Side-chain replacements in a minibinder against a histone acetyltransferase

Histone acetyltransferase target, possibly a single domain: MKVNIADLHPTQLYLSEKKLQDIQMLYQSAETNQVDPISILAFGDCLLITDGHHRAYQALLAGRDTISAEWDRDGGDELYHLYAQACEERKIYSVFDLEDRILAQDGYEAKWYNWCDGFNQAATLLLKR

Starting minibinder: DIELARRIFRGLFRNWDRIDREGPDDIDFDEVIDFDALGLDPETEEEIKRNLREFLHRVFGSV

The predicted pose of the binder on its target:
């Protein structure tokens, strides 16, 4: 299905410059239909991105109003709600708000992956109580 | 308990810059999280504080 990019809410604090460059190459080709749908989850009046932040960002830069999306059916809704809260506390409400959050791949791995490892452990404990 | 988690992380994220400056070992969780409002028994509160300290160590990497 097609969704408005303006309705998308991030659940990541950072983007990888390398991943963005890989997606940009697909948009420069005539084969933009080969970009896989993003994964989303309903959240109030907006849609949380559960997979595909880099695809959504490049679609925004390409001037698109919509992107292909599909519902995330893997569960873990509450964990994604907590990631969305983390974004909101950093004033990240939309895909556009990630523009100052682009890191080189090694920085992305160091900052974002370590953040996720710790956050997932703490969040899972709190959700279970 | 999603509401417990929301309240805990709100306290941490509102104070994130201070935690970054002071380091994960020196932050007093009672100053950033209103544990009295959460209604937790003392053993549960201490378990949560231990796990939050581990989270901060993973993120800020002091040791």
């Amino acid at each position: 299905m097609k969704v408005n990019i303006a309705d998308l809410h991030p659940t990541q604090l950072y983007l990888s410059e390398k991943k963005l460059q890989d997606i940009q190459m697909l948009y420069q080709s005539a084969e933009t239909n080969q970009v896989d749908p993003i994964s989303i989850l309903a959240f109030g009046d907006c849609l949380l991105i559960t997979d595909g932040h880099h695809r959504a960002y490049q679609a925004l830069l390409a001037g698109r109003d919509t992107i292909s999306a599909e519902w995330d059916r893997d569960g873990g809704d509450e964990l994604y709600h907590l990631y969305a809260q983390a974004c909101e506390e950093r004033k990240i409400y939309s895909v556009f708000d990630l523009e100052d959050r682009i890191l080189a791949q090694d920085g992305y791995e160091a900052k974002w992956y370590n953040w996720c490892d710790g956050f997932n452990q703490a969040a899972t404990l709190l959700l279970k109580r | 308990d999603i509401e417990l988690a929301r309240r805990i992380f709100r306290g941490l994220f509102r104070n994130w810059d201070r935690i970054d400056r002071e380091g994960p070992d020196d932050i007093d969780f009672d100053e950033v999280i209103d544990f009295d409002a959460l209604g937790l028994d003392p053993e549960t509160e201490e378990e949560i504080k231990r796990n939050l300290r581990e989270f901060l160590h993973r993120v800020f990497g002091s040791v």

All structures here are predictions, and every statement about binding rests on scoring those modelled interfaces rather than on measurement.

Round 1 introduced R6W, and predicted affinity was far lower. In the binder's first helix, Arg6 had lain against the target's Gln85 and made a backbone hydrogen bond to it. The tryptophan variant could not be placed reliably, suggesting that a rigid ring fits poorly where a flexible, charged chain had been. The starting design remained the incumbent.

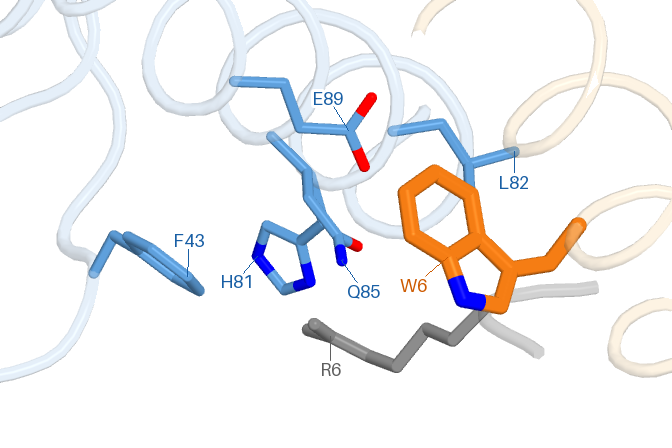
R6W near target Leu82, Gln85 and Glu89, with the old side chain gray, the new one orange and target residues blue. These views use one predicted model apiece and draw its polar contacts as dashes; the description keeps to bonds found in a majority of the models.

Round 2 paired I2K with R58Y and scored below the incumbent. Binder Ile2 had packed against the target's Glu78, Leu82 and Leu127; lysine kept Glu78 and hydrogen-bonded to His81, but left both leucines. In the second helix, Tyr58 traded the target's Asp117 for Asn114. Either the lost hydrophobic cover or the loss of a positive charge beside the aspartate could have been responsible.

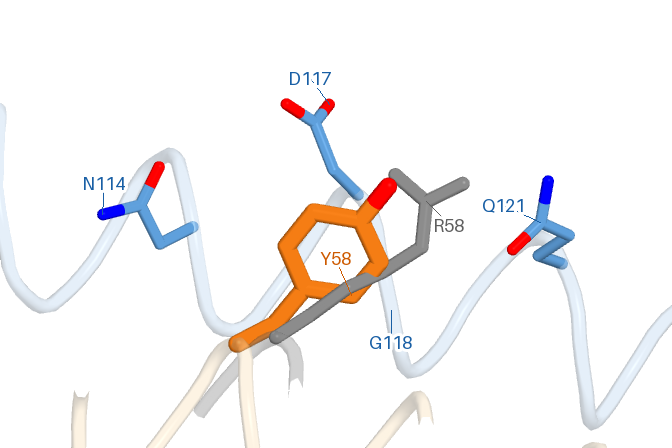
R58Y with target Asn114, Asp117, Gly118 and Gln121.

With I8G, E54Q and F55Y in round 3, the modelled interaction got much weaker. Binder Ile8 had touched target Leu126, Glu54 had hydrogen-bonded to target Gln121, and Phe55 had rested on the target's Trp115, Gly118 and Phe119. No dependable complex emerged. Glycine removes packing and destabilizes helices, and a tyrosine hydroxyl is costly to bury, so there was more than one suspect.

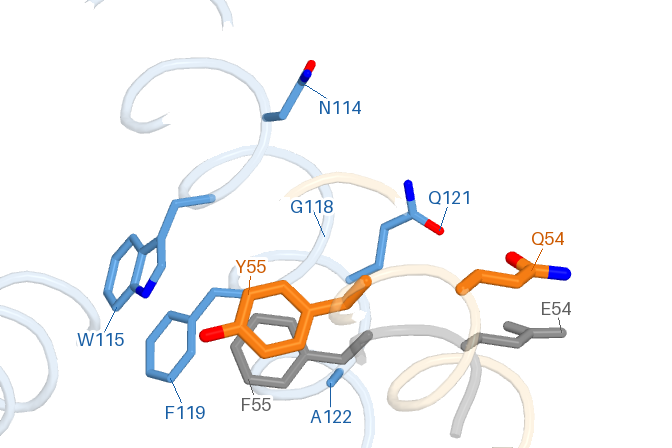
F55Y and E54Q with target Trp115, Gly118, Phe119 and Gln121.

Round 4 combined A5Y and R6L, and the variant was predicted to bind far more weakly. Binder Ala5 had nestled against the target's Leu82 and Leu126, where a tyrosine may simply have had no room. The binding mode became uncertain, however, and the simultaneous loss of Arg6 could also account for the result.

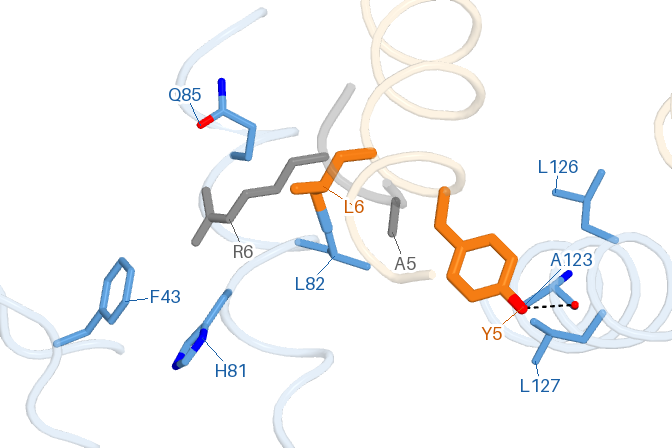
A5Y and R6L with target Leu82, Gln85, Leu126 and Leu127.

In round 5, D1S and T44S gave a higher predicted affinity. At the binder's N-terminus, Ser1 kept the backbone hydrogen bonds to target Leu126 and Leu127 and added one to Arg129. In the second helix, Ser44 retained threonine's hydrogen bond to that arginine without packing against it, while binder Arg58 slipped off target Gly118. Small polar residues may have let the target's C-terminus settle more closely, though neither replacement was tested alone. Both entered the new incumbent.

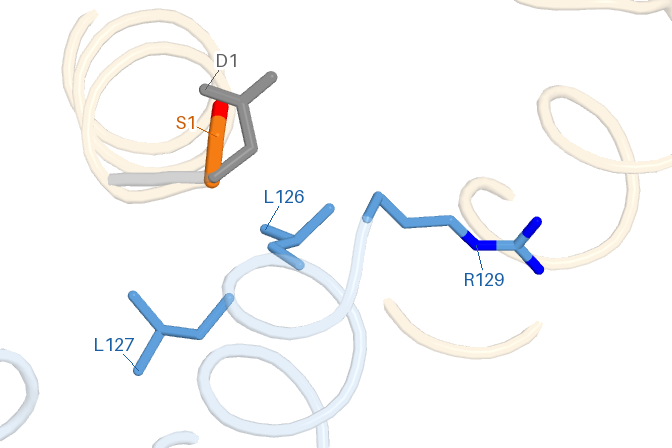
D1S with target Leu126, Leu127 and Arg129.

Round 6 tested F13H, which was expected to enhance affinity. Phe13, in the binder's first helix, had packed on the target's Ala86, Glu89, Trp115 and Phe119. Histidine gave up Phe119 but kept the others, reached Gln85 and Arg90, and hydrogen-bonded to the latter. Binder Arg14 also gained a salt bridge to target Glu89. A polar ring seems well suited to this border between aromatic and charged surface, and His13 was carried forward.

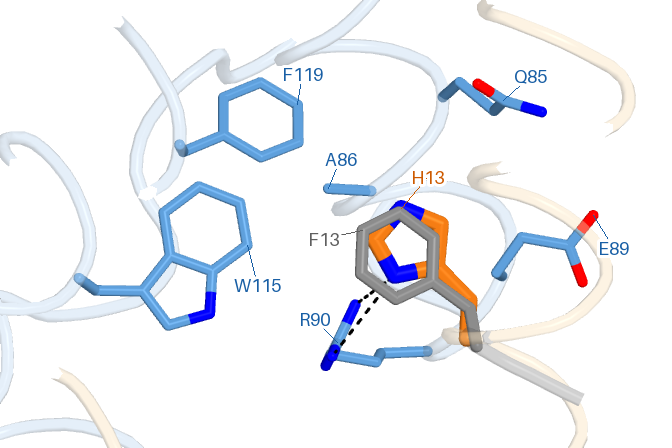
F13H with target Gln85, Glu89, Arg90, Trp115 and Phe119.

S1Y, S44D and V59W came together in round 7 and scored far below the incumbent. The binder's two serines had hydrogen-bonded to the target's C-terminal end, and its Val59 had touched target Trp115. Aspartate might be thought a good partner for target Arg129, but it arrived with two bulky rings, and without a trustworthy model of the complex their effects could not be separated.

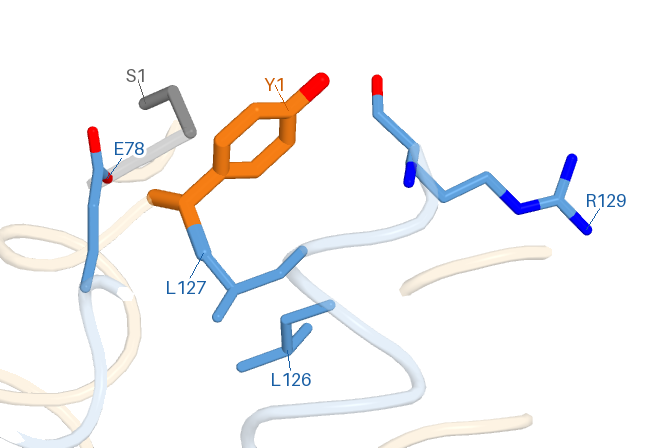
S1Y with target Glu78, Leu126, Leu127 and Arg129.

Predicted affinity fell steeply with R10P and I48M in round 8. Binder Arg10 had only grazed the target's Gln85 and Glu89, whereas Ile48, in the second helix, had packed on target Leu126. The variant found no convincing placement. Proline in the middle of the first helix was the likelier culprit, since it cannot donate a backbone hydrogen bond, but methionine may have contributed.

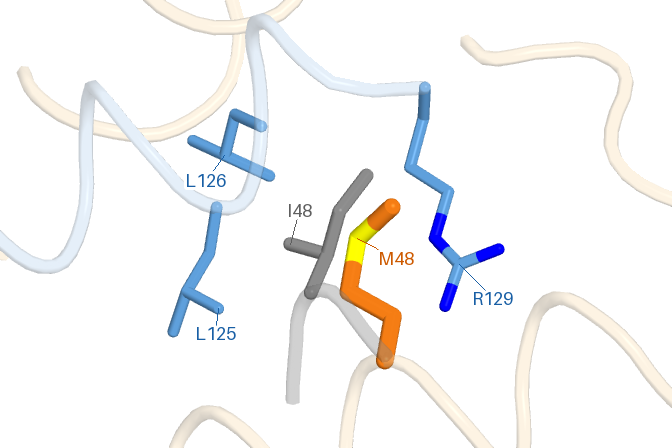
I48M with target Leu125, Leu126 and Arg129.

Round 9 brought A5L and R6K, a pair expected to reduce affinity greatly. Lysine preserved the positive charge beside target Gln85, and leucine was a chemical match for target Leu82 and Leu126, yet the docking was again unreliable. As in round 4, binder position 5 may have been too cramped, or position 6 may have needed arginine specifically.

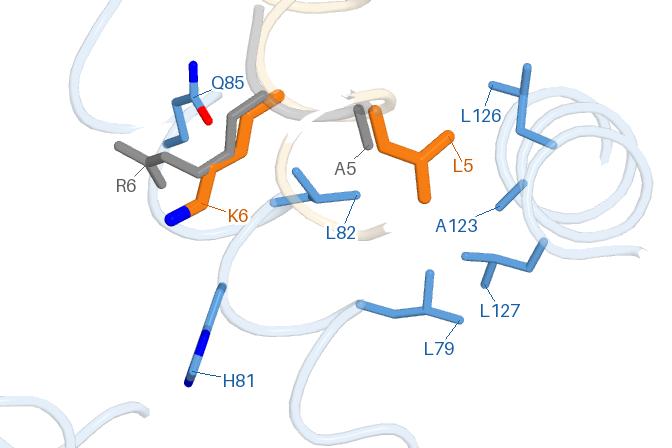
A5L and R6K with target Leu82, Gln85, Leu126 and Leu127.

In round 10, H13N and R58Q made the modelled interaction much weaker. Binder Asn13 still hydrogen-bonded to target Arg90 but no longer packed on it, or on Gln85 and Trp115, and binder Phe9 lost target Leu82. Gln58 actually gained contacts, including a hydrogen bond to target Asn114, although it carried no charge to complement Asp117. I would infer that position 13 needed its ring as well as its polarity, with the caveat that position 58 changed too.

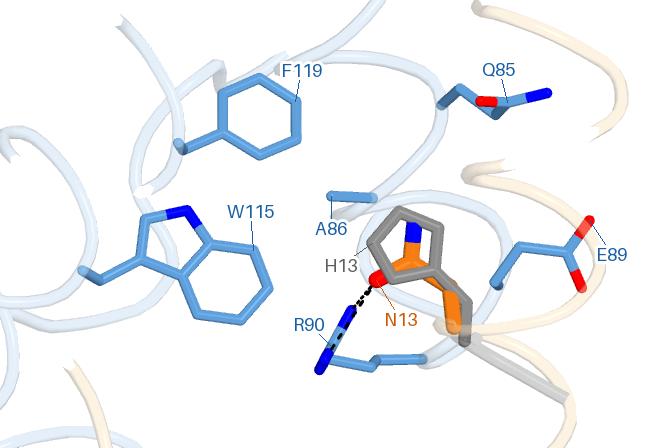
H13N with target Gln85, Glu89, Arg90 and Trp115.

The round 11 variant, carrying S1A, R10Y and F55Y, was predicted to bind much more weakly. Binder Ser1 had bonded through its backbone, which alanine could in principle also do, and Arg10 had been peripheral. The complex was too uncertain to interpret, but the recurrence of F55Y hinted that a hydroxyl was unwelcome near the target's Trp115 and Phe119.

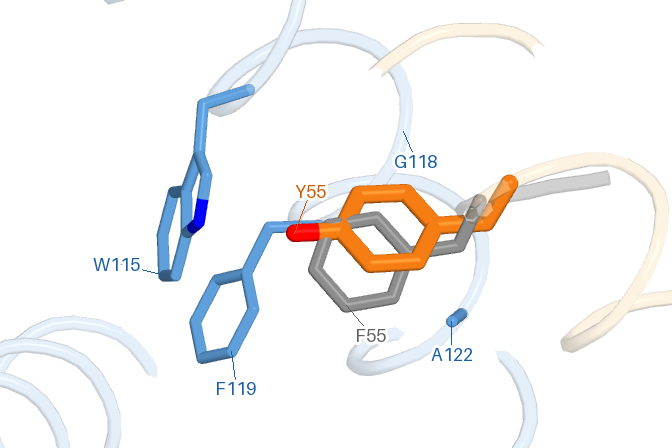
F55Y, with the variant laid onto the earlier design's pose, beside target Trp115, Gly118, Phe119 and Ala122.

For L4F and A5H in round 12, predicted affinity was far lower. Binder Leu4 had lain against the target's Leu126 and Arg129, and Ala5 against Leu82 and Leu126. With rings at both positions, no clear binding mode remained. Crowding was a plausible cause, since tyrosine, leucine and now histidine at position 5 had all accompanied large losses, though never as lone replacements.

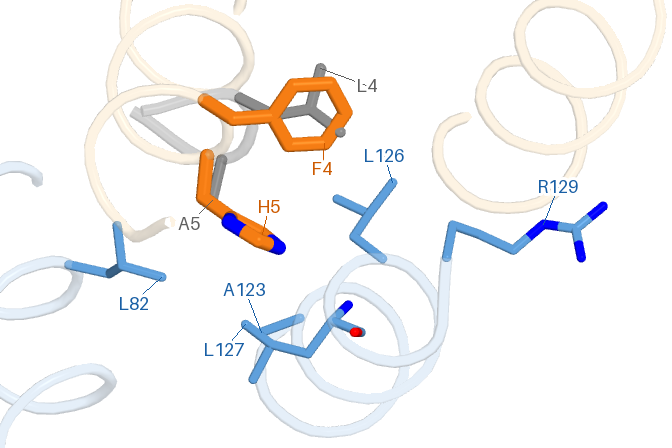
A5H and L4F with target Leu82, Leu126, Leu127 and Arg129.

Round 13 made the single replacement L52R, which scored far below the incumbent. Leu52, in the binder's second helix, had merely brushed target Ala122, so its target contacts did not explain why the variant could not be docked with any certainty. The leucine may instead have supported the binder's own core, where a charge would be disruptive.

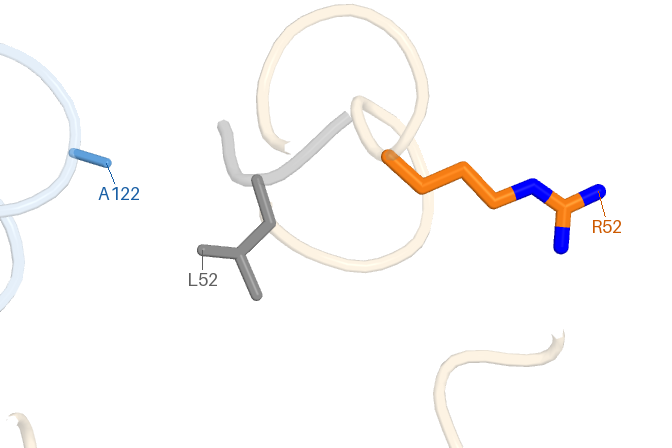
L52R, with the variant laid onto the earlier design's pose, beside target Ala122.

L4Q, in round 14, was expected to reduce affinity. Unlike leucine, binder Gln4 left target Leu126 and made only glancing contact with Arg129. Binder Ser1 also lost its backbone bond to target Leu127, and His13 its packing on target Arg90. This lone replacement suggested that hydrophobic contact at position 4 helped seat the first helix.

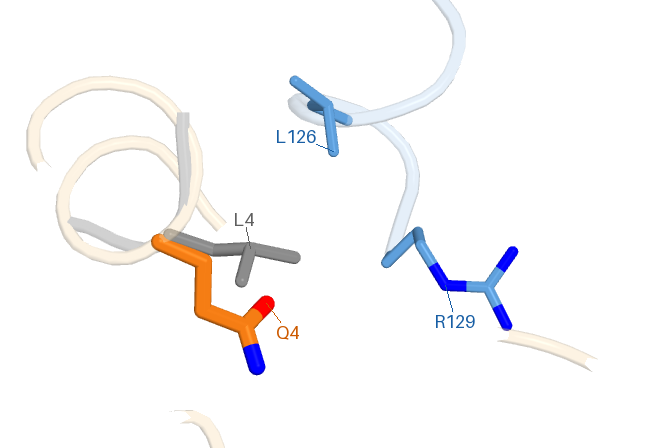
L4Q with target Leu126 and Arg129.

With S1T and F55I in round 15, the modelled interaction got far weaker. Binder Thr1 kept all of serine's backbone bonds, but Ile55 abandoned the target's Trp115 and Phe119 for Gln121 and Ala122. Binder Arg58 shifted from target Asp117 to Gln121, and other packing loosened. The lost aromatic contacts were the more plausible cause, though not an isolated one.

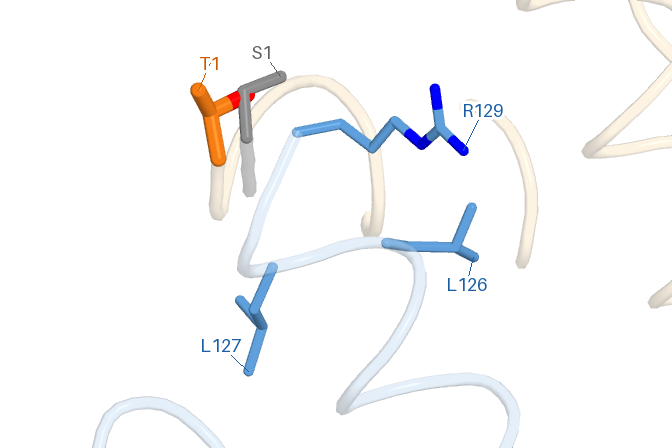
S1T with target Leu126, Leu127 and Arg129.

Round 16 introduced E46A, N51A and V59A, and the variant was predicted to bind more tightly. All lay in the binder's second helix. Position 46 had no steady target contact before or after. Ala51 gave up asparagine's hydrogen bond to target Gln121 and most of its contact with Leu125, while Ala59 still packed on target Trp115, and binder Arg58 regained target Gly118. The contacts hardly explained the gain; alanine's preference for helices, or a closer approach, might. All three replacements were kept.

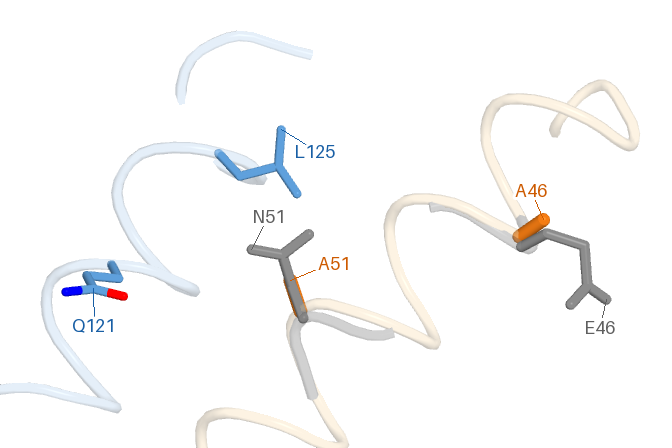
N51A and E46A with target Gln121 and Leu125.

That incumbent was the best design overall. It carried D1S, F13H, T44S, E46A, N51A and V59A, had a confidently modelled interface, and scored far above the start.

Final minibinder: SIELARRIFRGLHRNWDRIDREGPDDIDFDEVIDFDALGLDPESEAEIKRALREFLHRAFGSV

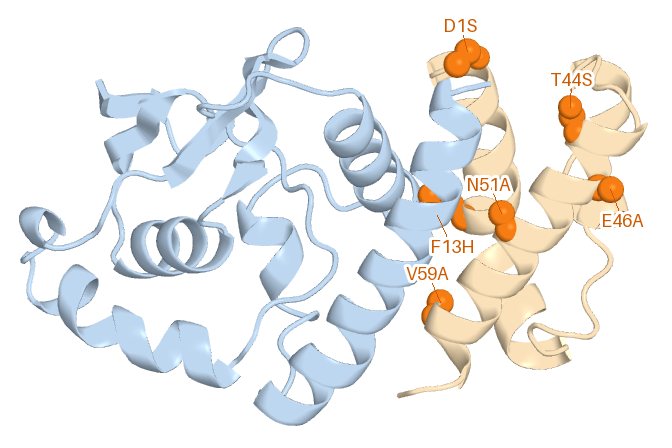
The whole final complex, with the target pale blue, the binder pale orange and side chains that differ from the start as orange spheres.

Against this target, the predictions favor a hydrophobic center with a polar rim. Binder Ile2, Leu4, Ala5, Ile8, Phe9 and Ile48 covered the surface around the target's Leu82, Leu126 and Leu127, and Phe55 lay on its Trp115 and Phe119. Position 4 preferred leucine to a polar chain, while positions 5 and 55 appeared to want alanine and phenylalanine, respectively. Phe9 was never varied, so its importance rests on its contacts alone.

At the rim, the models favor a polar ring at binder position 13 beside target Arg90, with Arg6 retained at target Gln85 and probably Arg58 at target Asp117. Binder Arg14 and Glu47 supplied salt bridges to the target's Glu89 and Arg129. Serines at binder positions 1 and 44 and alanines at 46, 51 and 59 were favored as groups. The things to avoid are added bulk at positions 5 and 6, charge at position 52 and, most likely, proline or glycine within the first helix. New hydrogen bonds were no guarantee of higher predicted affinity when hydrophobic or aromatic packing was lost alongside them.